Student: The target is a DUF2019 domain-containing protein from Hyphomicrobiales: MKRAKLENMSVDQLVGRYAEVGVALEKAELMGEIGRVNRLFGQIIALERELRARGCDARLALFALYDHPSPQVRLNAAKATLGVASDAAKRVIQDIYDTESGPQALDGGMTLRFLENGVFKPD

The starting binder is this nanobody, numbered sequentially along its chain: EVQLVESGGGLVQPGGSLTLSCAASGFYFSLRAMAWYRQAPGKKRELVAFISFRGYAYYMDSVKGRFTISRDNAKNSVYLQMNSLRAEDTAVYYCAATNAQTVKTSWGQGTLVTVSS

Tutor: Every structure and binding outcome here is predicted, and none is measured.

Student: I'm thinking about A to T at position 100 of the binder. Is it worth it?

Tutor: Probably not; binding is predicted to fall. A100, in CDR3, rests against target D67, and with threonine the binder has no reliable placement. A branched side chain may be too bulky there. The starting design remains our template.

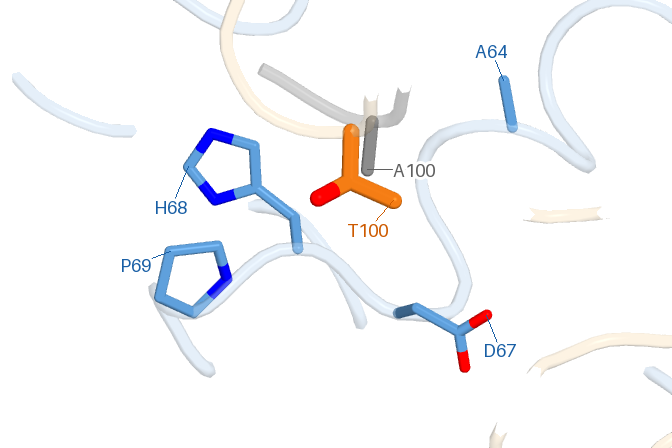
A to T at position 100, with the old side chain gray, the new orange, and target A64, D67, H68 and P69 blue. Throughout, dashed lines are the polar contacts of just the one model drawn; the description keeps to bonds found in a majority of the models.

Student: Could Q to I at position 101 boost affinity?

Tutor: Yes, a boost is predicted. Both side chains lie against target P69 from CDR3, but nonpolar isoleucine plausibly suits the proline ring better than a polar amide does. This design becomes the template.

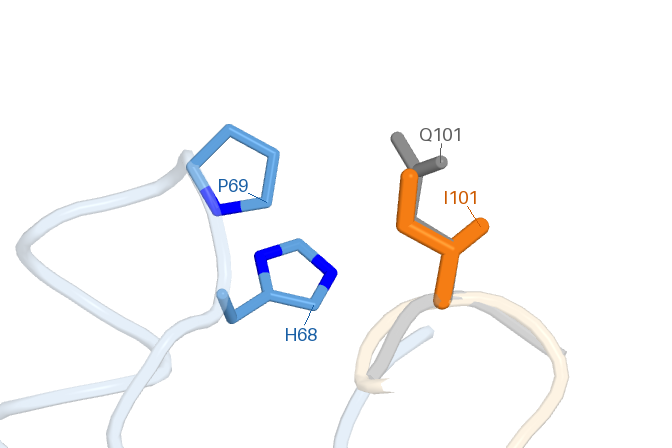
Q to I at position 101, beside target H68 and P69.

Student: F to L at position 50, with A to T at position 100, would impair recognition. True?

Tutor: True, and severely, by prediction. In the template, F50 of CDR2 sits against target F63 and Y66, while A100 meets target D67. No convincing complex emerges after the swaps. Losing the aromatic ring may add to the harm threonine does alone.

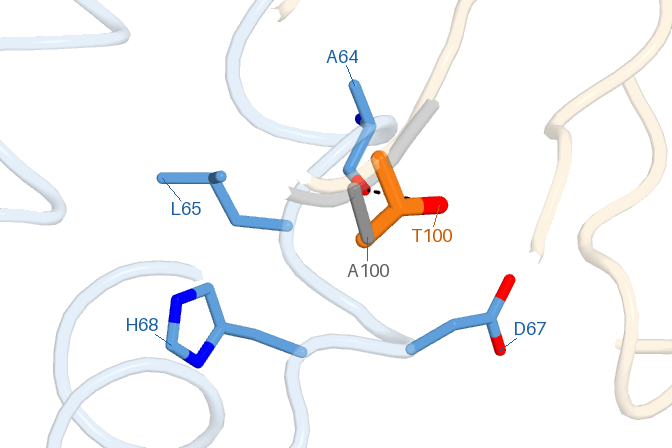
A to T at position 100, near target A64 and D67.

Student: What do T to N at position 98 and A to V at position 100 do to binding?

Tutor: Predicted binding becomes much weaker. T98 grazes target F63 and A64, and A100 meets target D67; the new contacts are uncertain. Valine branches like threonine, so crowding at 100 is plausible, but either swap could be responsible.

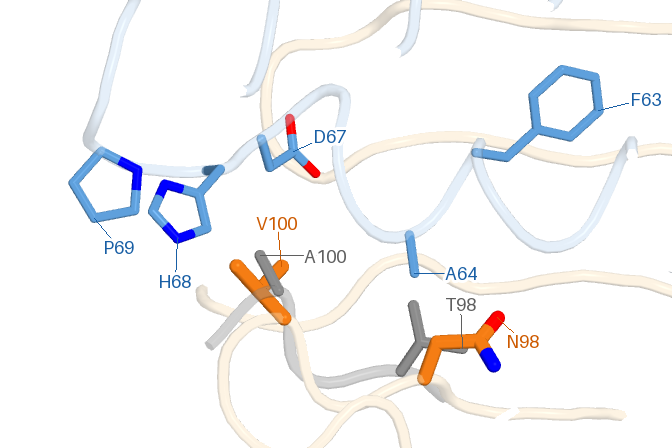
T to N at position 98 and A to V at position 100, near target F63, A64 and D67.

Student: Is Y to W at position 56 worth making?

Tutor: Probably not; a steep fall is predicted. Binder Y56 lies against target Y66, R91, V92 and D95, hydrogen bonding to D95. Tryptophan loses that bond and the Y66 contact. Binder S52 also loses its hydrogen bond to target D67, and a new salt bridge from binder R54 to target D95 apparently cannot compensate.

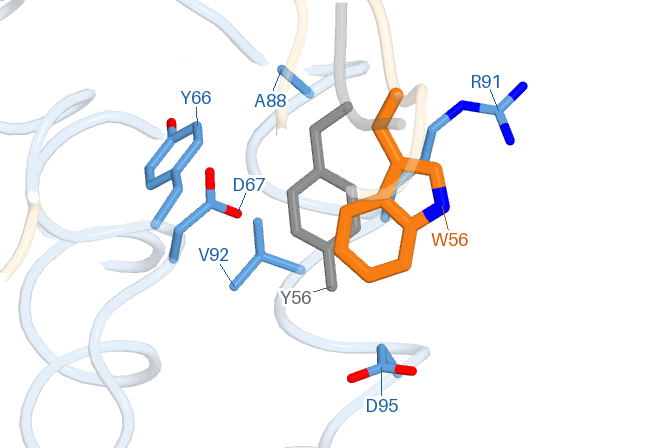
Y to W at position 56, among target Y66, R91, V92 and D95.

Student: Could S to M at position 52 strengthen binding?

Tutor: No, a large loss is expected, with no dependable binding position. Methionine is longer and lacks the hydroxyl serine offers target D67, so both size and chemistry may count against it.

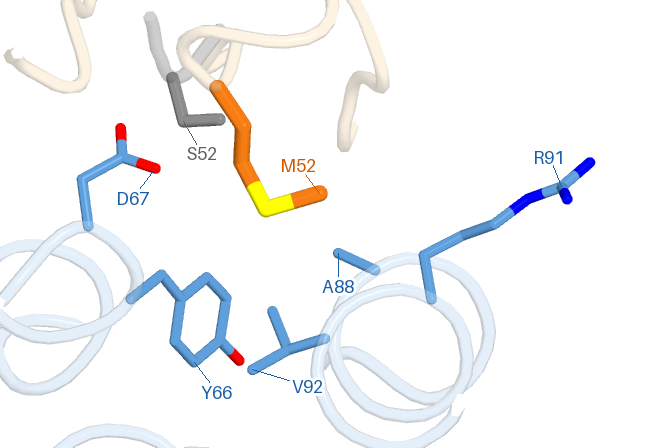
S to M at position 52, near target Y66 and D67.

Student: T to A at position 98 would impair recognition. Is that so?

Tutor: Yes, modelled recognition suffers greatly, and the binder's placement becomes uncertain. T98 only brushes target F63 and A64, so its contacts don't explain so large an effect.

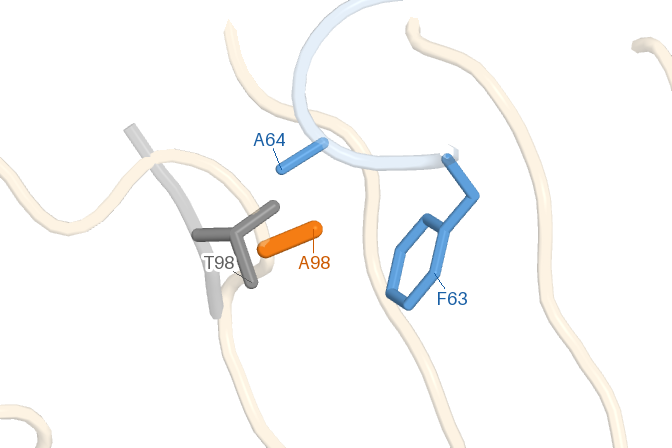
T to A at position 98, laid onto the template's pose near target F63 and A64.

Student: What consequence does Y to G at position 56 have?

Tutor: Computed binding becomes far weaker, with no trustworthy arrangement of the pair. Glycine offers neither a ring for target Y66, R91 and V92 nor a hydroxyl for target D95, and it may loosen CDR2.

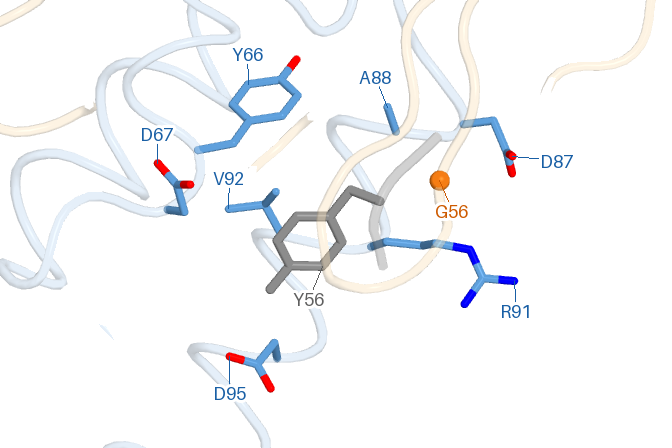
Y to G at position 56, facing target Y66, R91, V92 and D95.

Student: How about Y to G at position 56 together with I to L at position 101? Worth it?

Tutor: Probably not; binding is predicted to drop sharply. The complex is too uncertain to tell whether leucine keeps isoleucine's contact with target P69. The glycine swap is very damaging alone, so this says little about leucine.

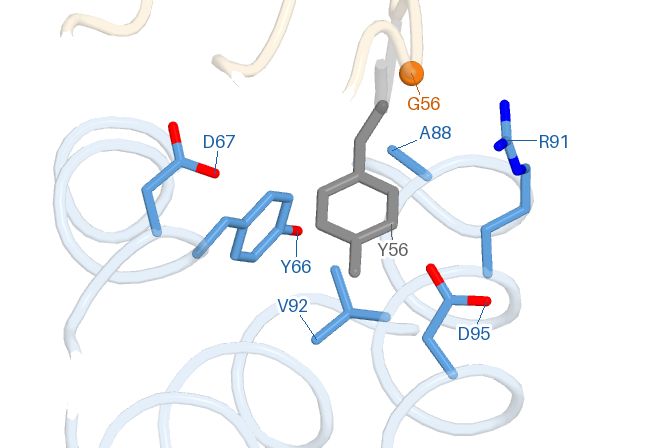
Y to G at position 56, overlaid on the template's pose near target Y66, R91 and D95.

Student: Could Y to L at position 56 raise affinity?

Tutor: No, predicted affinity falls. Of tyrosine's target partners, leucine keeps only R91. Binder S52 loses its bond to target D67, though binder A35 gains contact with target F63. Hydrophobic bulk alone seems a poor substitute for tyrosine's shape and hydroxyl.

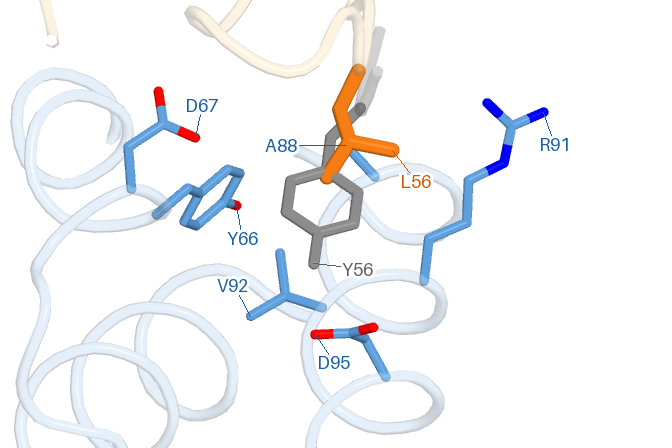
Y to L at position 56, with target Y66, R91 and D95.

Student: R to K at position 54, plus G to R at position 55, would hurt recognition. True?

Tutor: True, badly, according to the prediction, which cannot place the binder reliably. R54 lies against target D67 and R74 and hydrogen bonds to D67's backbone, while binder G55 makes a backbone hydrogen bond with target R91. Arginine at 55 might repel R91 or strain the loop, but the swaps aren't separated.

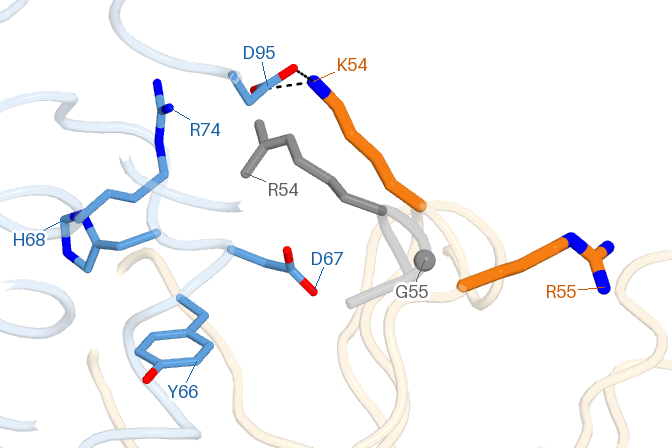
R to K at position 54 and G to R at position 55, near target D67, R74 and D95.

Student: What does A to I at position 57 do to binding?

Tutor: Predicted binding becomes stronger. Either side chain at this CDR2 position only skims target A88, so the contacts leave the gain unexplained. I57 joins I101 in the template.

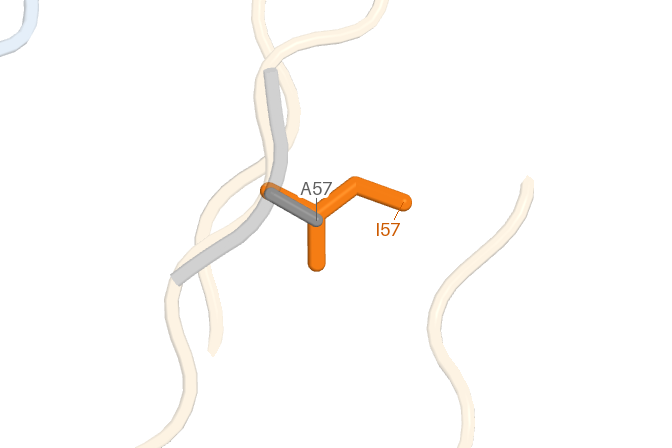
A to I at position 57, with no target residue close enough to draw.

Student: Are S to G at position 52 and Y to D at position 56 worthwhile?

Tutor: Probably not; a large fall is predicted, without a credible docked arrangement. The swaps remove the hydroxyls serving target D67 and D95, and the new aspartate could be repelled by D95.

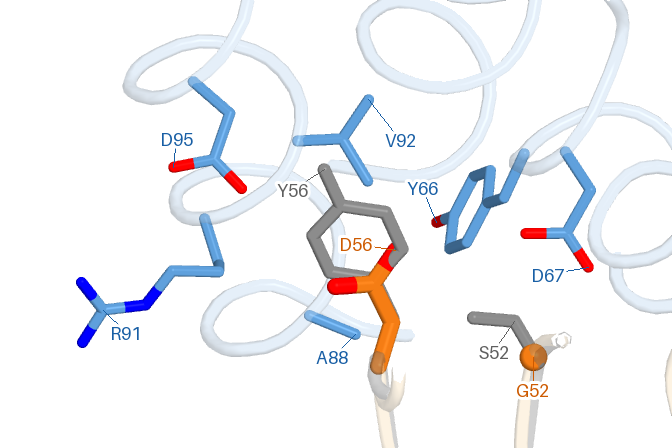
S to G at position 52 and Y to D at position 56, laid onto the template's pose near target D67 and D95.

Student: Could A to L at position 33, with F to A at position 53, boost binding?

Tutor: Yes, a gain is expected. In CDR1, A33 brushes target A64 and D67, whereas leucine settles against target F63. Position 53 keeps its backbone hydrogen bond to target D67 and now nestles against it too. Binder F50 gains contact with target Y66, while binder Y58 loses target F63. A snugger fit may explain the gain, though neither swap can be credited alone. Both enter the template.

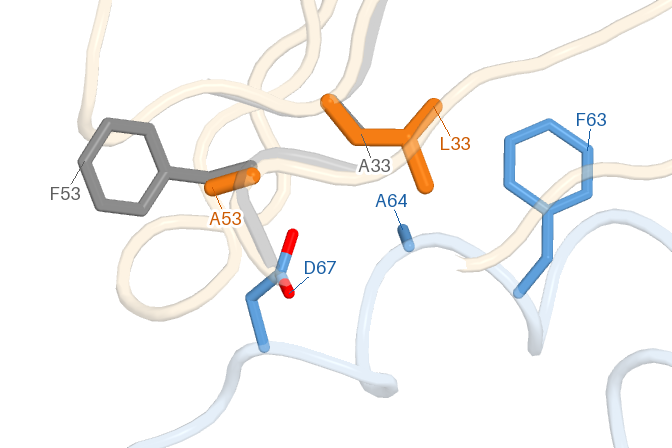
A to L at position 33 and F to A at position 53, beside target F63, A64 and D67.

Student: V to I at position 103 would impair recognition. True?

Tutor: Not true; predicted recognition stays about steady. V103, in CDR3, touches target V15 and G16, and isoleucine trades G16 for target L65, apparently an even exchange. The template keeps valine.

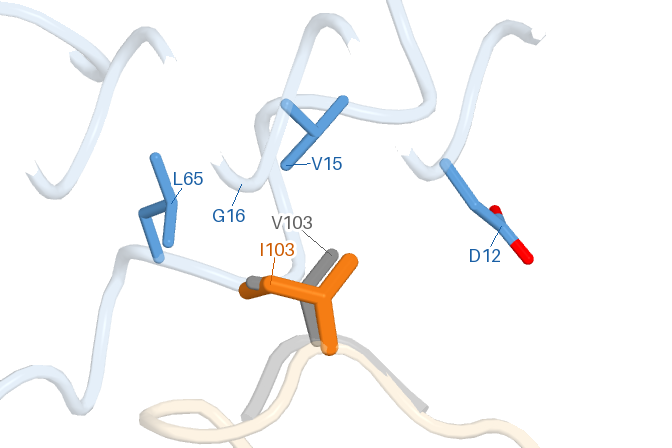
V to I at position 103, near target V15, G16 and L65.

Student: What follows from V to N at position 103?

Tutor: Modelled binding becomes weaker. Asparagine keeps contact with target V15, loses G16 and hydrogen bonds to the backbone of target D12. That bond may not repay the cost of pulling an amide out of water onto a nonpolar patch.

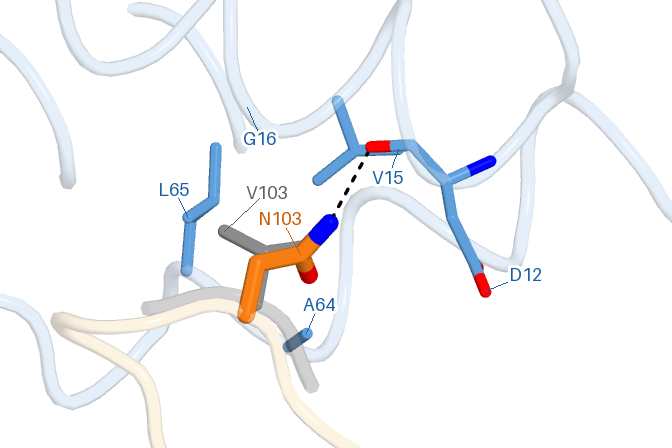
V to N at position 103, near target D12, V15 and G16.

Student: I'm considering R to S at position 54 with Y to R at position 58. Worth it?

Tutor: Probably not; predicted binding falls steeply, and the new contacts are unclear. In the template, R54 forms a salt bridge with target D67, despite the like charge of target R74 nearby, and Y58 covers target L60 and A85. Losing the bridge or putting charge on that nonpolar surface could each hurt.

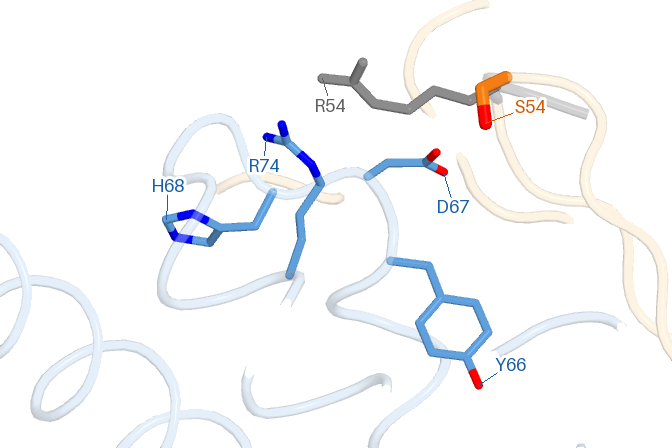
R to S at position 54, overlaid on the template's pose near target D67 and R74.

Student: Could R to G at position 54 with Y to N at position 58 improve affinity?

Tutor: No, it is predicted to be far lower, with no well-defined complex. Glycine cannot form the salt bridge to target D67, and asparagine offers target L60 and A85 less surface than tyrosine. Which matters more is unresolved.

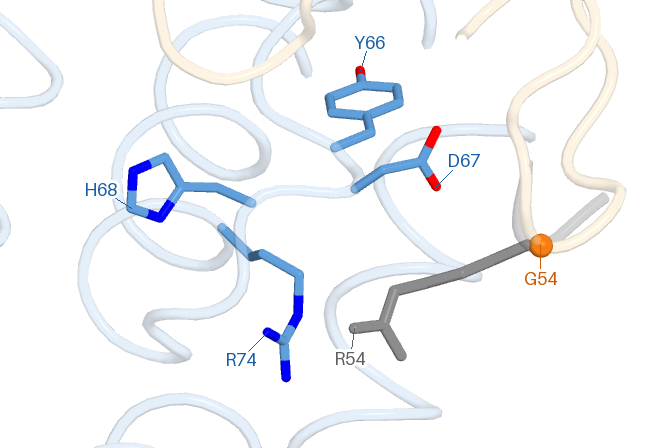
R to G at position 54, laid onto the template's pose near target D67 and R74.

Student: Which design ranks best overall?

Tutor: The one carrying L33, A53, I57 and I101, which is predicted to bind far better than the start, with a confidently modelled interface: EVQLVESGGGLVQPGGSLTLSCAASGFYFSLRLMAWYRQAPGKKRELVAFISARGYIYYMDSVKGRFTISRDNAKNSVYLQMNSLRAEDTAVYYCAATNAITVKTSWGQGTLVTVSS

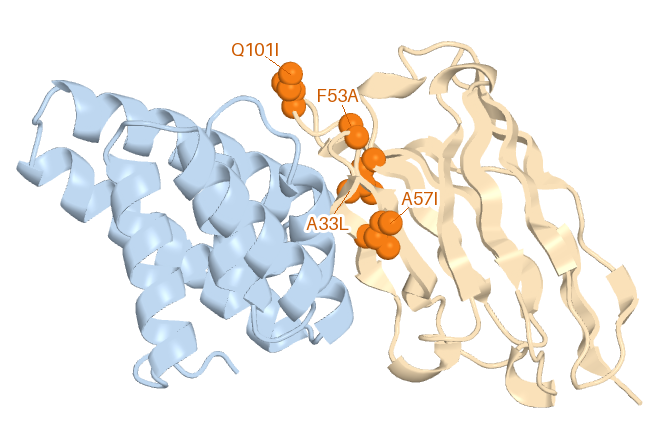
The whole complex, with the target pale blue, the binder pale orange and side chains that differ from the start as orange spheres.

Student: So what does this target want from a binder?

Tutor: The predictions favor polar partners around target D67: the binder's S52 hydroxyl, the backbone at 53 and positively charged R54, although R54 is never varied alone. They favor tyrosine at 56, lying against target Y66, R91 and V92 and bonding to D95.

Nonpolar contacts surround these. Binder L33, L47 and F50 gather on target F63, Y58 covers target L60 and A85, I101 meets target P69, and valine or isoleucine at 103 suits target V15. Binder I57 and T98 are also preferred, for reasons their contacts don't reveal.

The predictions argue against replacing binder Y56, a long nonpolar side chain at 52, branching at 100, trimming 98 to alanine, and a polar amide at 103, even one that adds a hydrogen bond.